# Substitutions in a minibinder against a peroxisomal multifunctional enzyme type 2-like protein

Target sequence: MGQTSDFDPNLLISHKFPEVAHSYSERDVILYALGVGACARDAVDENELKYVYHEDGQQFIQVLPTFAAVFAVASFDFQLPGLEYDPRLLLHGQQYIEIHKSFPSSGCIQNKASISGLHDKGKAAIVEIEIESYEKESGELLCKNRMTTYLRGAGGFSKSSEPYSYSKYPNQPVSAVKVPKSQPFVVFGDCTQPSQACNIYYYFLIEMIPRWRTHTYTDILQHLL

Starting binder sequence: GIRVYEFLVKFKDEDGEENEIKVKVEVSDDGTRINILVEVDNPKNAYLALPVGLALASYAIRQ

The target was a peroxisomal multifunctional enzyme type 2-like N-terminal domain-containing protein from Pentapetalae, and the binder had 63 residues. All structures were predicted and all binding outcomes inferred from them; nothing was measured.

The binder's third strand paired with the backbone of target Gly93, Gln95 and Ile97. Its helix ran past target His92, Ala69 and Val36, ending in a salt bridge from binder Arg62 to target Glu48, while its first strand rested on target Phe185.

Each variant was built on and compared with the reference, the best design up to that point. Residues not attributed to the target belong to the binder.

## The helix and the paired strand

Variant 1 carried glycine in place of Ser58 and histidine in place of Tyr59; predicted affinity fell sharply relative to the starting design. Ser58 had packed against target Val36, which both new residues only grazed. Glycine may have removed that support and loosened the helix, although its effect was not separated from the histidine's.

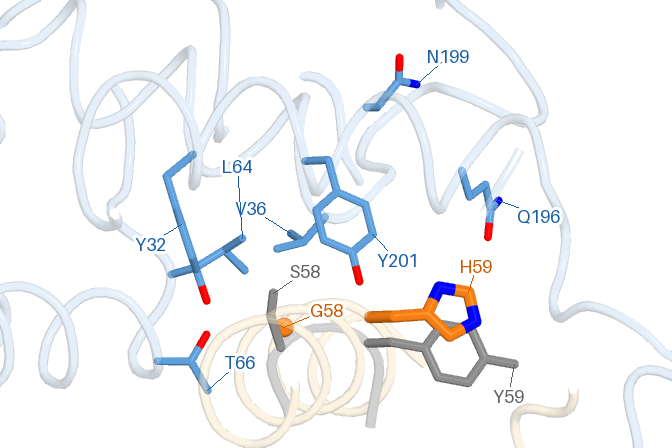
Gly58 and His59 near target Tyr32, Val36, Thr66 and Gln196, with old side chains gray, new ones orange and target residues blue. Only one of the repeated predictions is pictured each time, with dashes for its possible hydrogen bonds; the text goes by what most predictions agree on, which may be fewer bonds.

In variant 2, tryptophan in place of Glu26 and methionine in place of Thr32 improved predicted affinity. Glu26, on the second strand, had lacked a steady partner, whereas Trp26 lay against target Val179. Met32, in a loop, kept the backbone hydrogen bond to target Ile99 and added packing against it. Both put larger nonpolar surfaces beside aliphatic residues, so either could have helped. This variant became the reference.

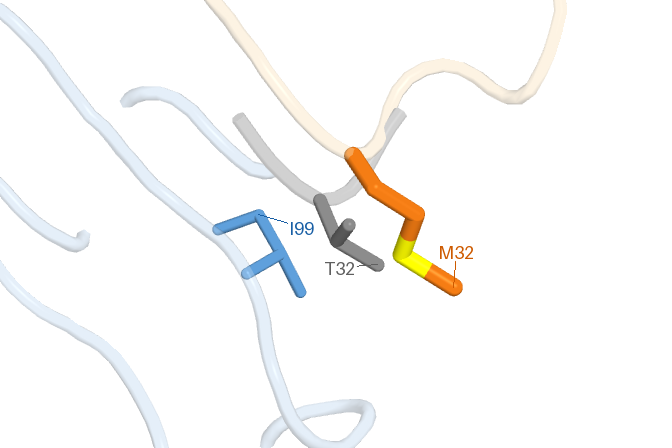
Methionine in place of Thr32, beside target Ile99.

For variant 3, with proline in place of Tyr5 and aspartate in place of Leu56, binding was predicted to deteriorate severely. The binder could not be placed reliably. Tyr5 had only brushed target Phe185 and Leu56 had made no steady contact, which suggested damage to the fold: proline lacks the amide hydrogen used in strand pairing, and aspartate puts charge at a hydrophobic helix position.

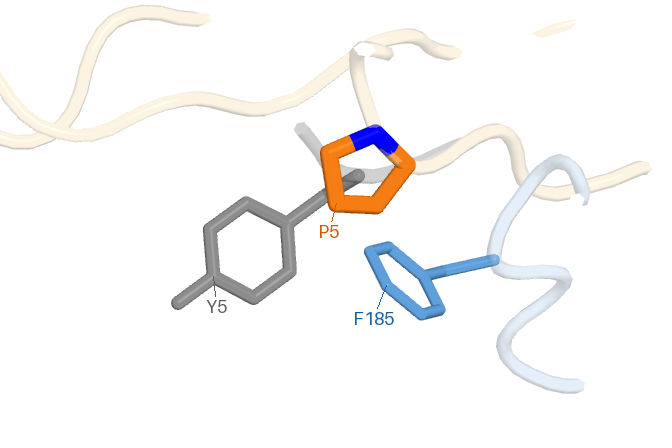
Proline in place of Tyr5 near target Phe185, with the variant laid onto the earlier design's pose.

With aspartate in place of Trp26, asparagine in place of Tyr47 and lysine in place of Ala57, variant 4 was predicted to form the complex far less readily. No dependable pose emerged. The substitutions removed aromatic rings that had met target Val179, Tyr201 and Ile220, and put a long, charged side chain where alanine had skimmed target Thr66. Any of them might have been responsible.

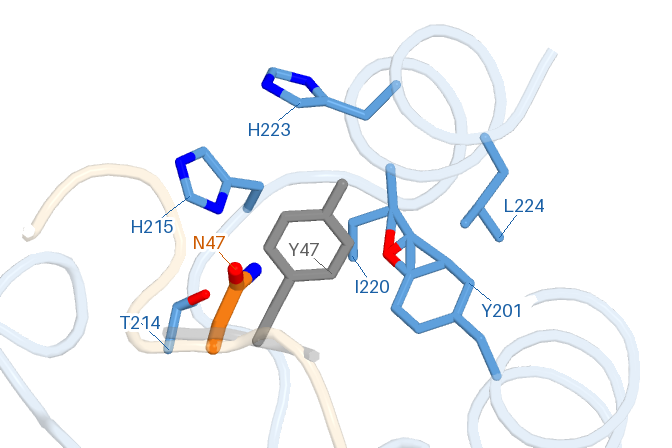
Asparagine in place of Tyr47 near target Tyr201 and Ile220, with the variant laid onto the earlier design's pose.

Variant 5 carried valine in place of Arg33; predicted affinity roughly matched the reference, which was retained. In the reference, this third-strand arginine had only lightly touched target Tyr96, Ile97 and Glu98. Valine, which suits strands, packed against target Tyr96, and the positive charge appeared dispensable.

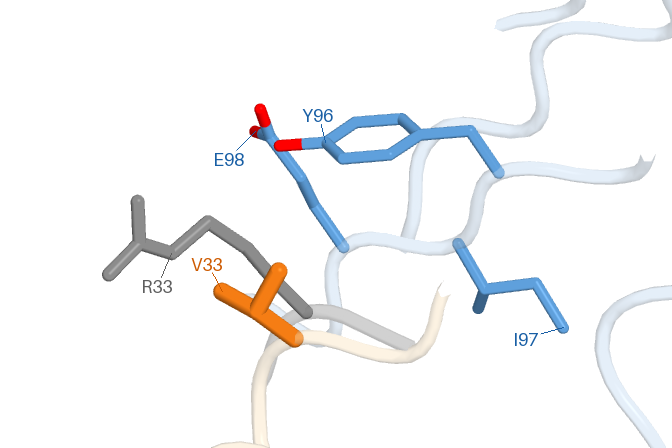
Valine in place of Arg33, facing target Tyr96, Ile97 and Glu98.

In variant 6, serine in place of Leu8 and methionine in place of Ile34 weakened predicted affinity. Ser8 lost a marginal contact with target Val187, while Met34 kept the backbone bond to target Ile97 and added packing there. The binder also adopted a different pose, perhaps because replacing these hydrophobic strand residues disturbed its own sheet.

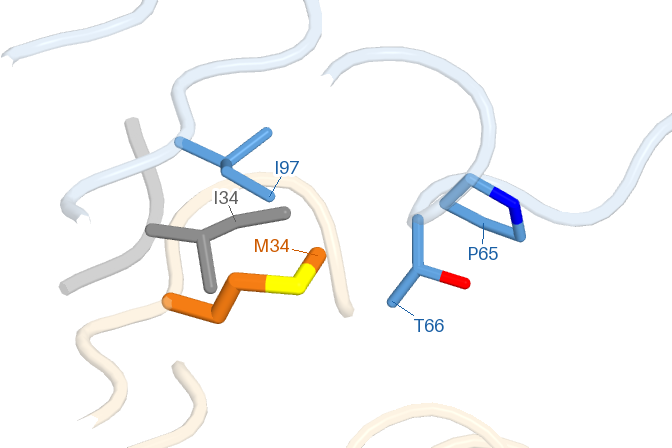
Methionine in place of Ile34, with target Pro65, Thr66 and Ile97.

For variant 7, with tryptophan in place of Ile2 and phenylalanine in place of both Leu54 and Arg62, predicted binding deteriorated. Trp2 still met target Val177, and Phe54 added target Gln95 to its neighbours as Ile36 stopped packing there. Phe62 stayed against target Glu48, Tyr51 and Leu64, but could form neither the salt bridge nor arginine's hydrogen bond to the target Gly37 backbone. Those polar losses were a plausible cause, though not tested alone.

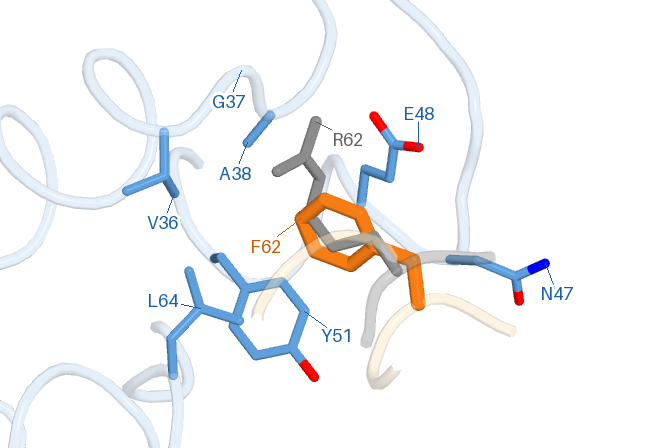
Phenylalanine in place of Arg62, among target Gly37, Glu48, Tyr51 and Leu64.

## The target loops around Leu91 and Val179

With phenylalanine in place of Ala46, variant 8 was predicted to form the complex more readily. Alanine, early in the helix, had scarcely reached target Leu90 and Leu91; the ring packed against both, and against target His92 and Gly93. As the pose shifted, Glu39 gained a hydrogen bond to target His92 and Val40 a backbone bond to target Leu91, while contacts with target Arg152 and Ile220 lapsed. Better coverage of the leucine patch probably explained the gain, and Phe46 was carried forward.

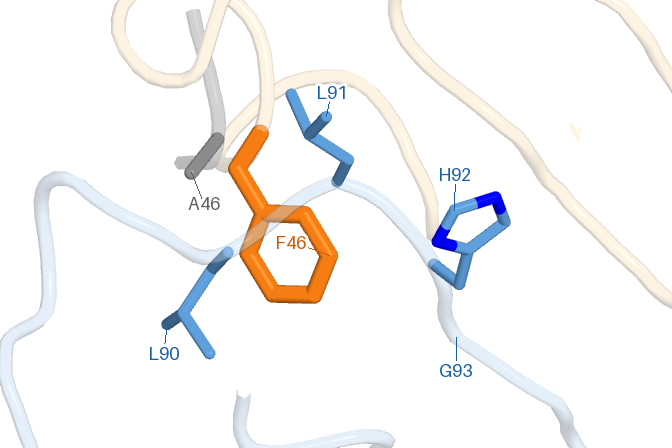
Phenylalanine in place of Ala46, beside target Leu90, Leu91, His92 and Gly93.

Variant 9 carried tyrosine in place of Glu6, arginine in place of Lys22 and aspartate in place of Glu39; predicted affinity increased relative to the reference. Position 6 moved from target Pro184 and Phe185 to target Pro180, while Arg22 and Lys24 settled against target Val179. An aromatic ring and the aliphatic stems of long side chains plausibly suited this nonpolar stretch. Phe46 also reached target Leu89 and Leu50 met target His92, although the recently gained hydrogen bonds at positions 39 and 40 disappeared. All three substitutions entered the reference, their separate contributions unresolved.

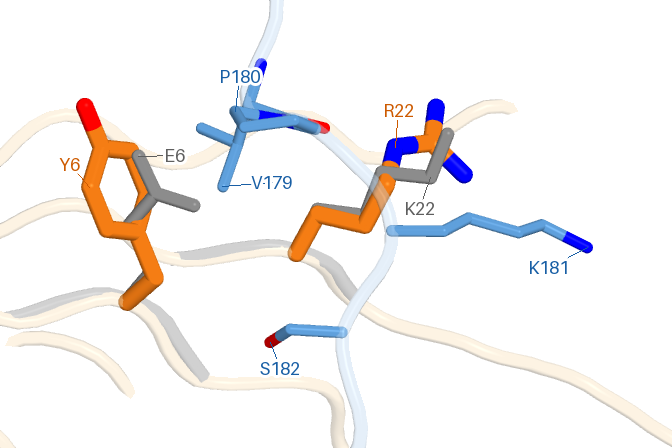
Tyr6 and Arg22 near target Val179 and Pro180, with the old binder laid onto the new pose.

In variant 10, asparagine in place of Tyr47 left predicted affinity about as it was and was not kept. In this reference the tyrosine no longer had a steady target contact, and asparagine merely brushed target Trp212, so there was apparently little to lose.

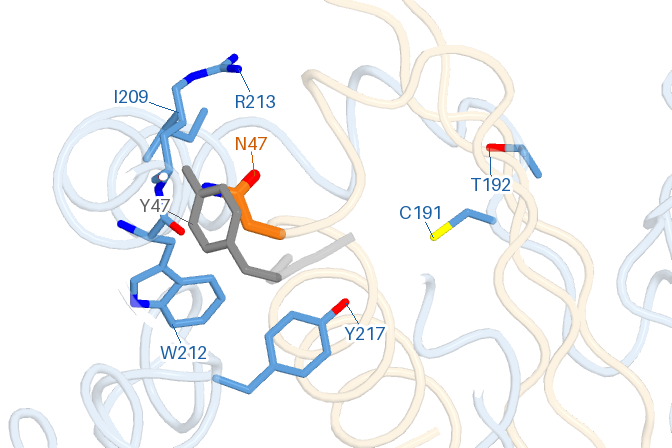
Asparagine in place of Tyr47, near target Ile209, Trp212 and Arg213.

For variant 11, with threonine in place of Leu8 and aspartate in place of Pro43, predicted binding deteriorated. Thr8 gained a hydrogen bond to target Ser182 and Asp43 a salt bridge to target Arg152, but neither position 43 nor Phe46 still packed against target Leu89. The new polar pairs, which must compete with water, may not have repaid the lost hydrophobic contact.

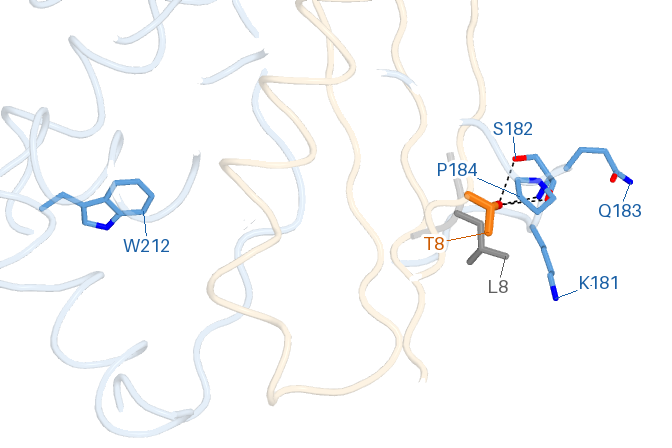
Threonine in place of Leu8, near target Lys181, Ser182 and Pro184.

With valine in place of Leu8, threonine in place of Arg33 and serine in place of Leu50, variant 12 was predicted to form the complex less readily. Position 8 remained peripheral, and Thr33 kept the contact with target Tyr96. Ser50 exchanged packing against target His92 for a hydrogen bond, while Lys24 came away from target Val179 and Leu37 from target Gln94. Again, a polar bond seemed a poor trade for packing.

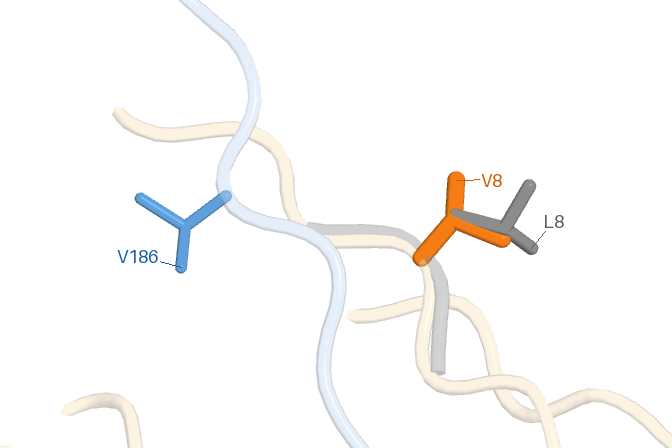
Valine in place of Leu8 near target Val186, with the old binder laid onto the new pose.

Variant 13 carried phenylalanine in place of Tyr6 and valine in place of Phe46; predicted affinity fell far below the reference. Phe6 left target Pro180 for target Phe185. Val46 reached only Leu91 of the target's leucine patch, from which Val40 and Pro43 also withdrew. New helix contacts with target Val73 and Phe204 did not compensate. The result fitted a preference for bulk at position 46, though position 6 may have contributed.

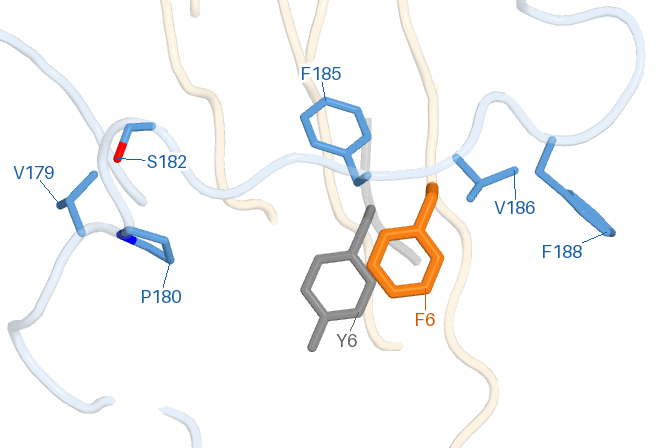
Phenylalanine in place of Tyr6, with target Pro180 and Phe185.

In variant 14, phenylalanine in place of Val40 greatly weakened predicted affinity. This loop valine had sat against target Leu91, which the ring hardly touched. Phe46 also lost target Leu89 and Leu91, and Lys24 lost target Val179. The larger residue probably did not fit and displaced its neighbours from the patch.

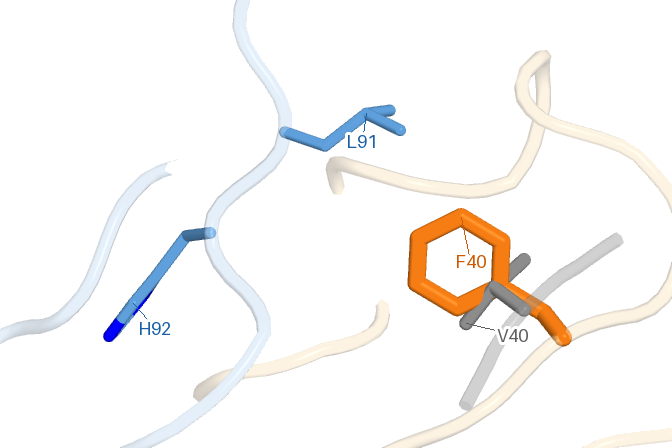
Phenylalanine in place of Val40 near target Leu91 and His92, with the old binder laid onto the new pose.

## The first two strands and the helix face

For variant 15, with phenylalanine in place of Glu18, predicted binding was essentially unchanged, and the reference stood. Neither side chain at this second-strand position engaged the target steadily, so the added hydrophobic surface apparently went unused.

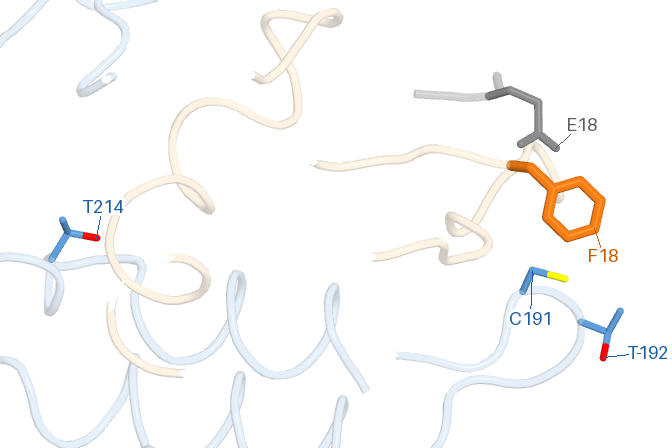
Phenylalanine in place of Glu18, with target Cys191, Thr192 and Thr214.

With threonine in place of Leu8 and phenylalanine in place of Leu54, variant 16 was predicted to form the complex less readily. Thr8 and Lys10 gained backbone bonds to target Val187, and Phe54 kept target Ala69 while adding target Gln95 and Tyr201. Although Leu50 lost target His92, the contacts did not clearly explain the decline.

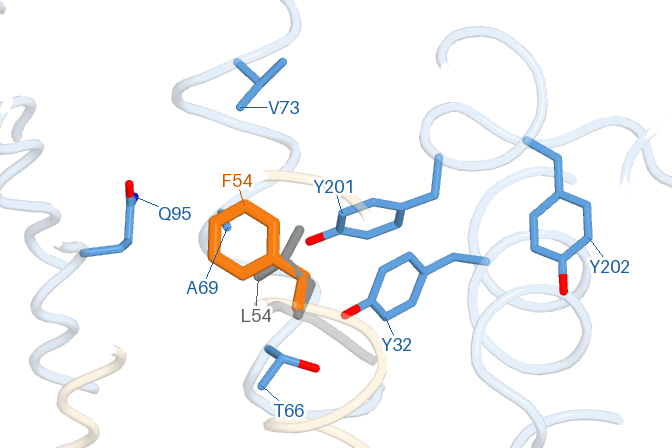
Phenylalanine in place of Leu54, among target Ala69, Gln95 and Tyr201.

## The helix end beside target Glu48

Variant 17 carried asparagine in place of Glu18, isoleucine in place of Asn35 and histidine in place of Arg62; predicted affinity dropped steeply relative to the reference. Asn18 had no steady contact, and Ile35 preserved packing but lost the hydrogen bond to target Gln94. His62, shorter than arginine and mostly neutral, engaged only target Tyr51, giving up the bonds to target Glu48 and Gly37. These polar losses may have mattered, together with reduced packing by Lys24, Ile36 and Val40.

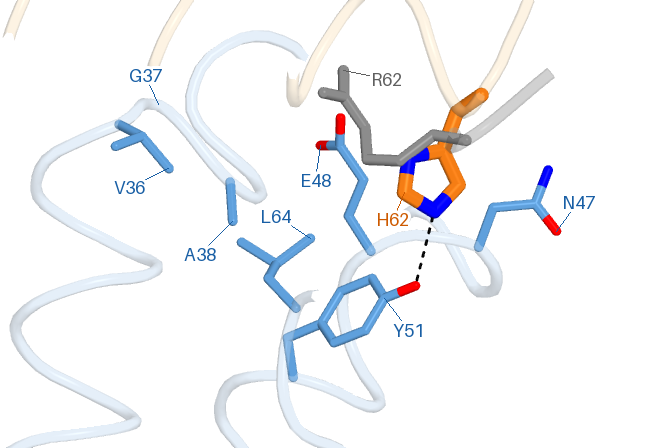
Histidine in place of Arg62, near target Gly37, Glu48 and Tyr51.

In variant 18, arginine in place of Ser58 left predicted affinity about the same and was not retained. Serine had simply rested on target Val36; arginine also hydrogen-bonded to that residue's backbone and formed a salt bridge with target Glu48. Arg62 gained a salt bridge to target Asp45 but lost its bond to target Gly37, and Ile36 and Ala55 lost packing. Gains and losses appeared to cancel.

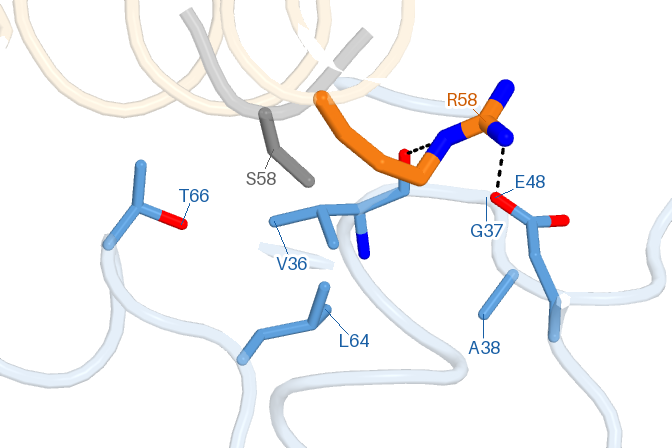
Arginine in place of Ser58, with target Val36, Gly37, Ala38 and Glu48.

## The whole interface

Variant 9 was the best design overall, with predicted binding far better than the start and a confidently modelled interface. It differed from the starting binder by Tyr6, Arg22, Trp26, Met32, Asp39 and Phe46.

Final binder sequence: GIRVYYFLVKFKDEDGEENEIRVKVWVSDDGMRINILVDVDNPKNFYLALPVGLALASYAIRQ

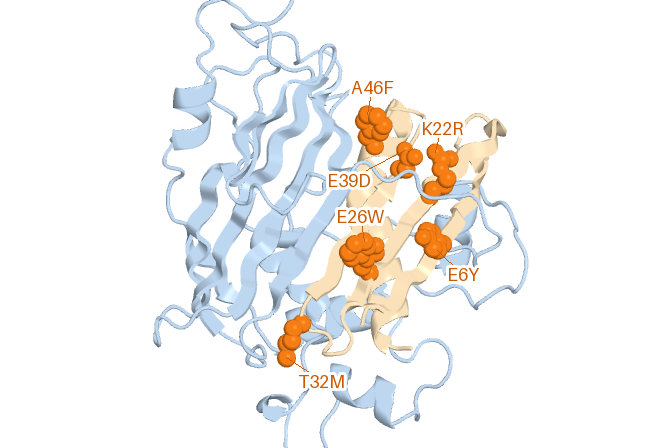
The final complex, with the target pale blue, the binder pale orange and side chains that differ from the start as orange spheres.

The predictions favored a binder paired through the backbone of positions 32, 34, 36 and 38 to the target strand from Gly93 to Ile99. At target Leu89 to Leu91, they favored a large aromatic residue at position 46 beside a compact valine at 40, both supported by single substitutions. Evidence from combined substitutions pointed to Tyr6 and long side chains at 22 and 24 against target Val179 and Pro180, methionine at 32, and a hydrogen-bonding asparagine at 35. Along the helix it pointed to Pro43, leucines at 50 and 54, and Arg62 reaching target Glu48 and Gly37.

Positions 18, 33, 47 and 58 each tolerated a single substitution without benefit. The predictions disfavored bulk at position 40 and, less certainly, replacing Leu8, putting proline in the first strand or glycine or aspartate in the helix, and trading hydrophobic packing for additional polar bonds.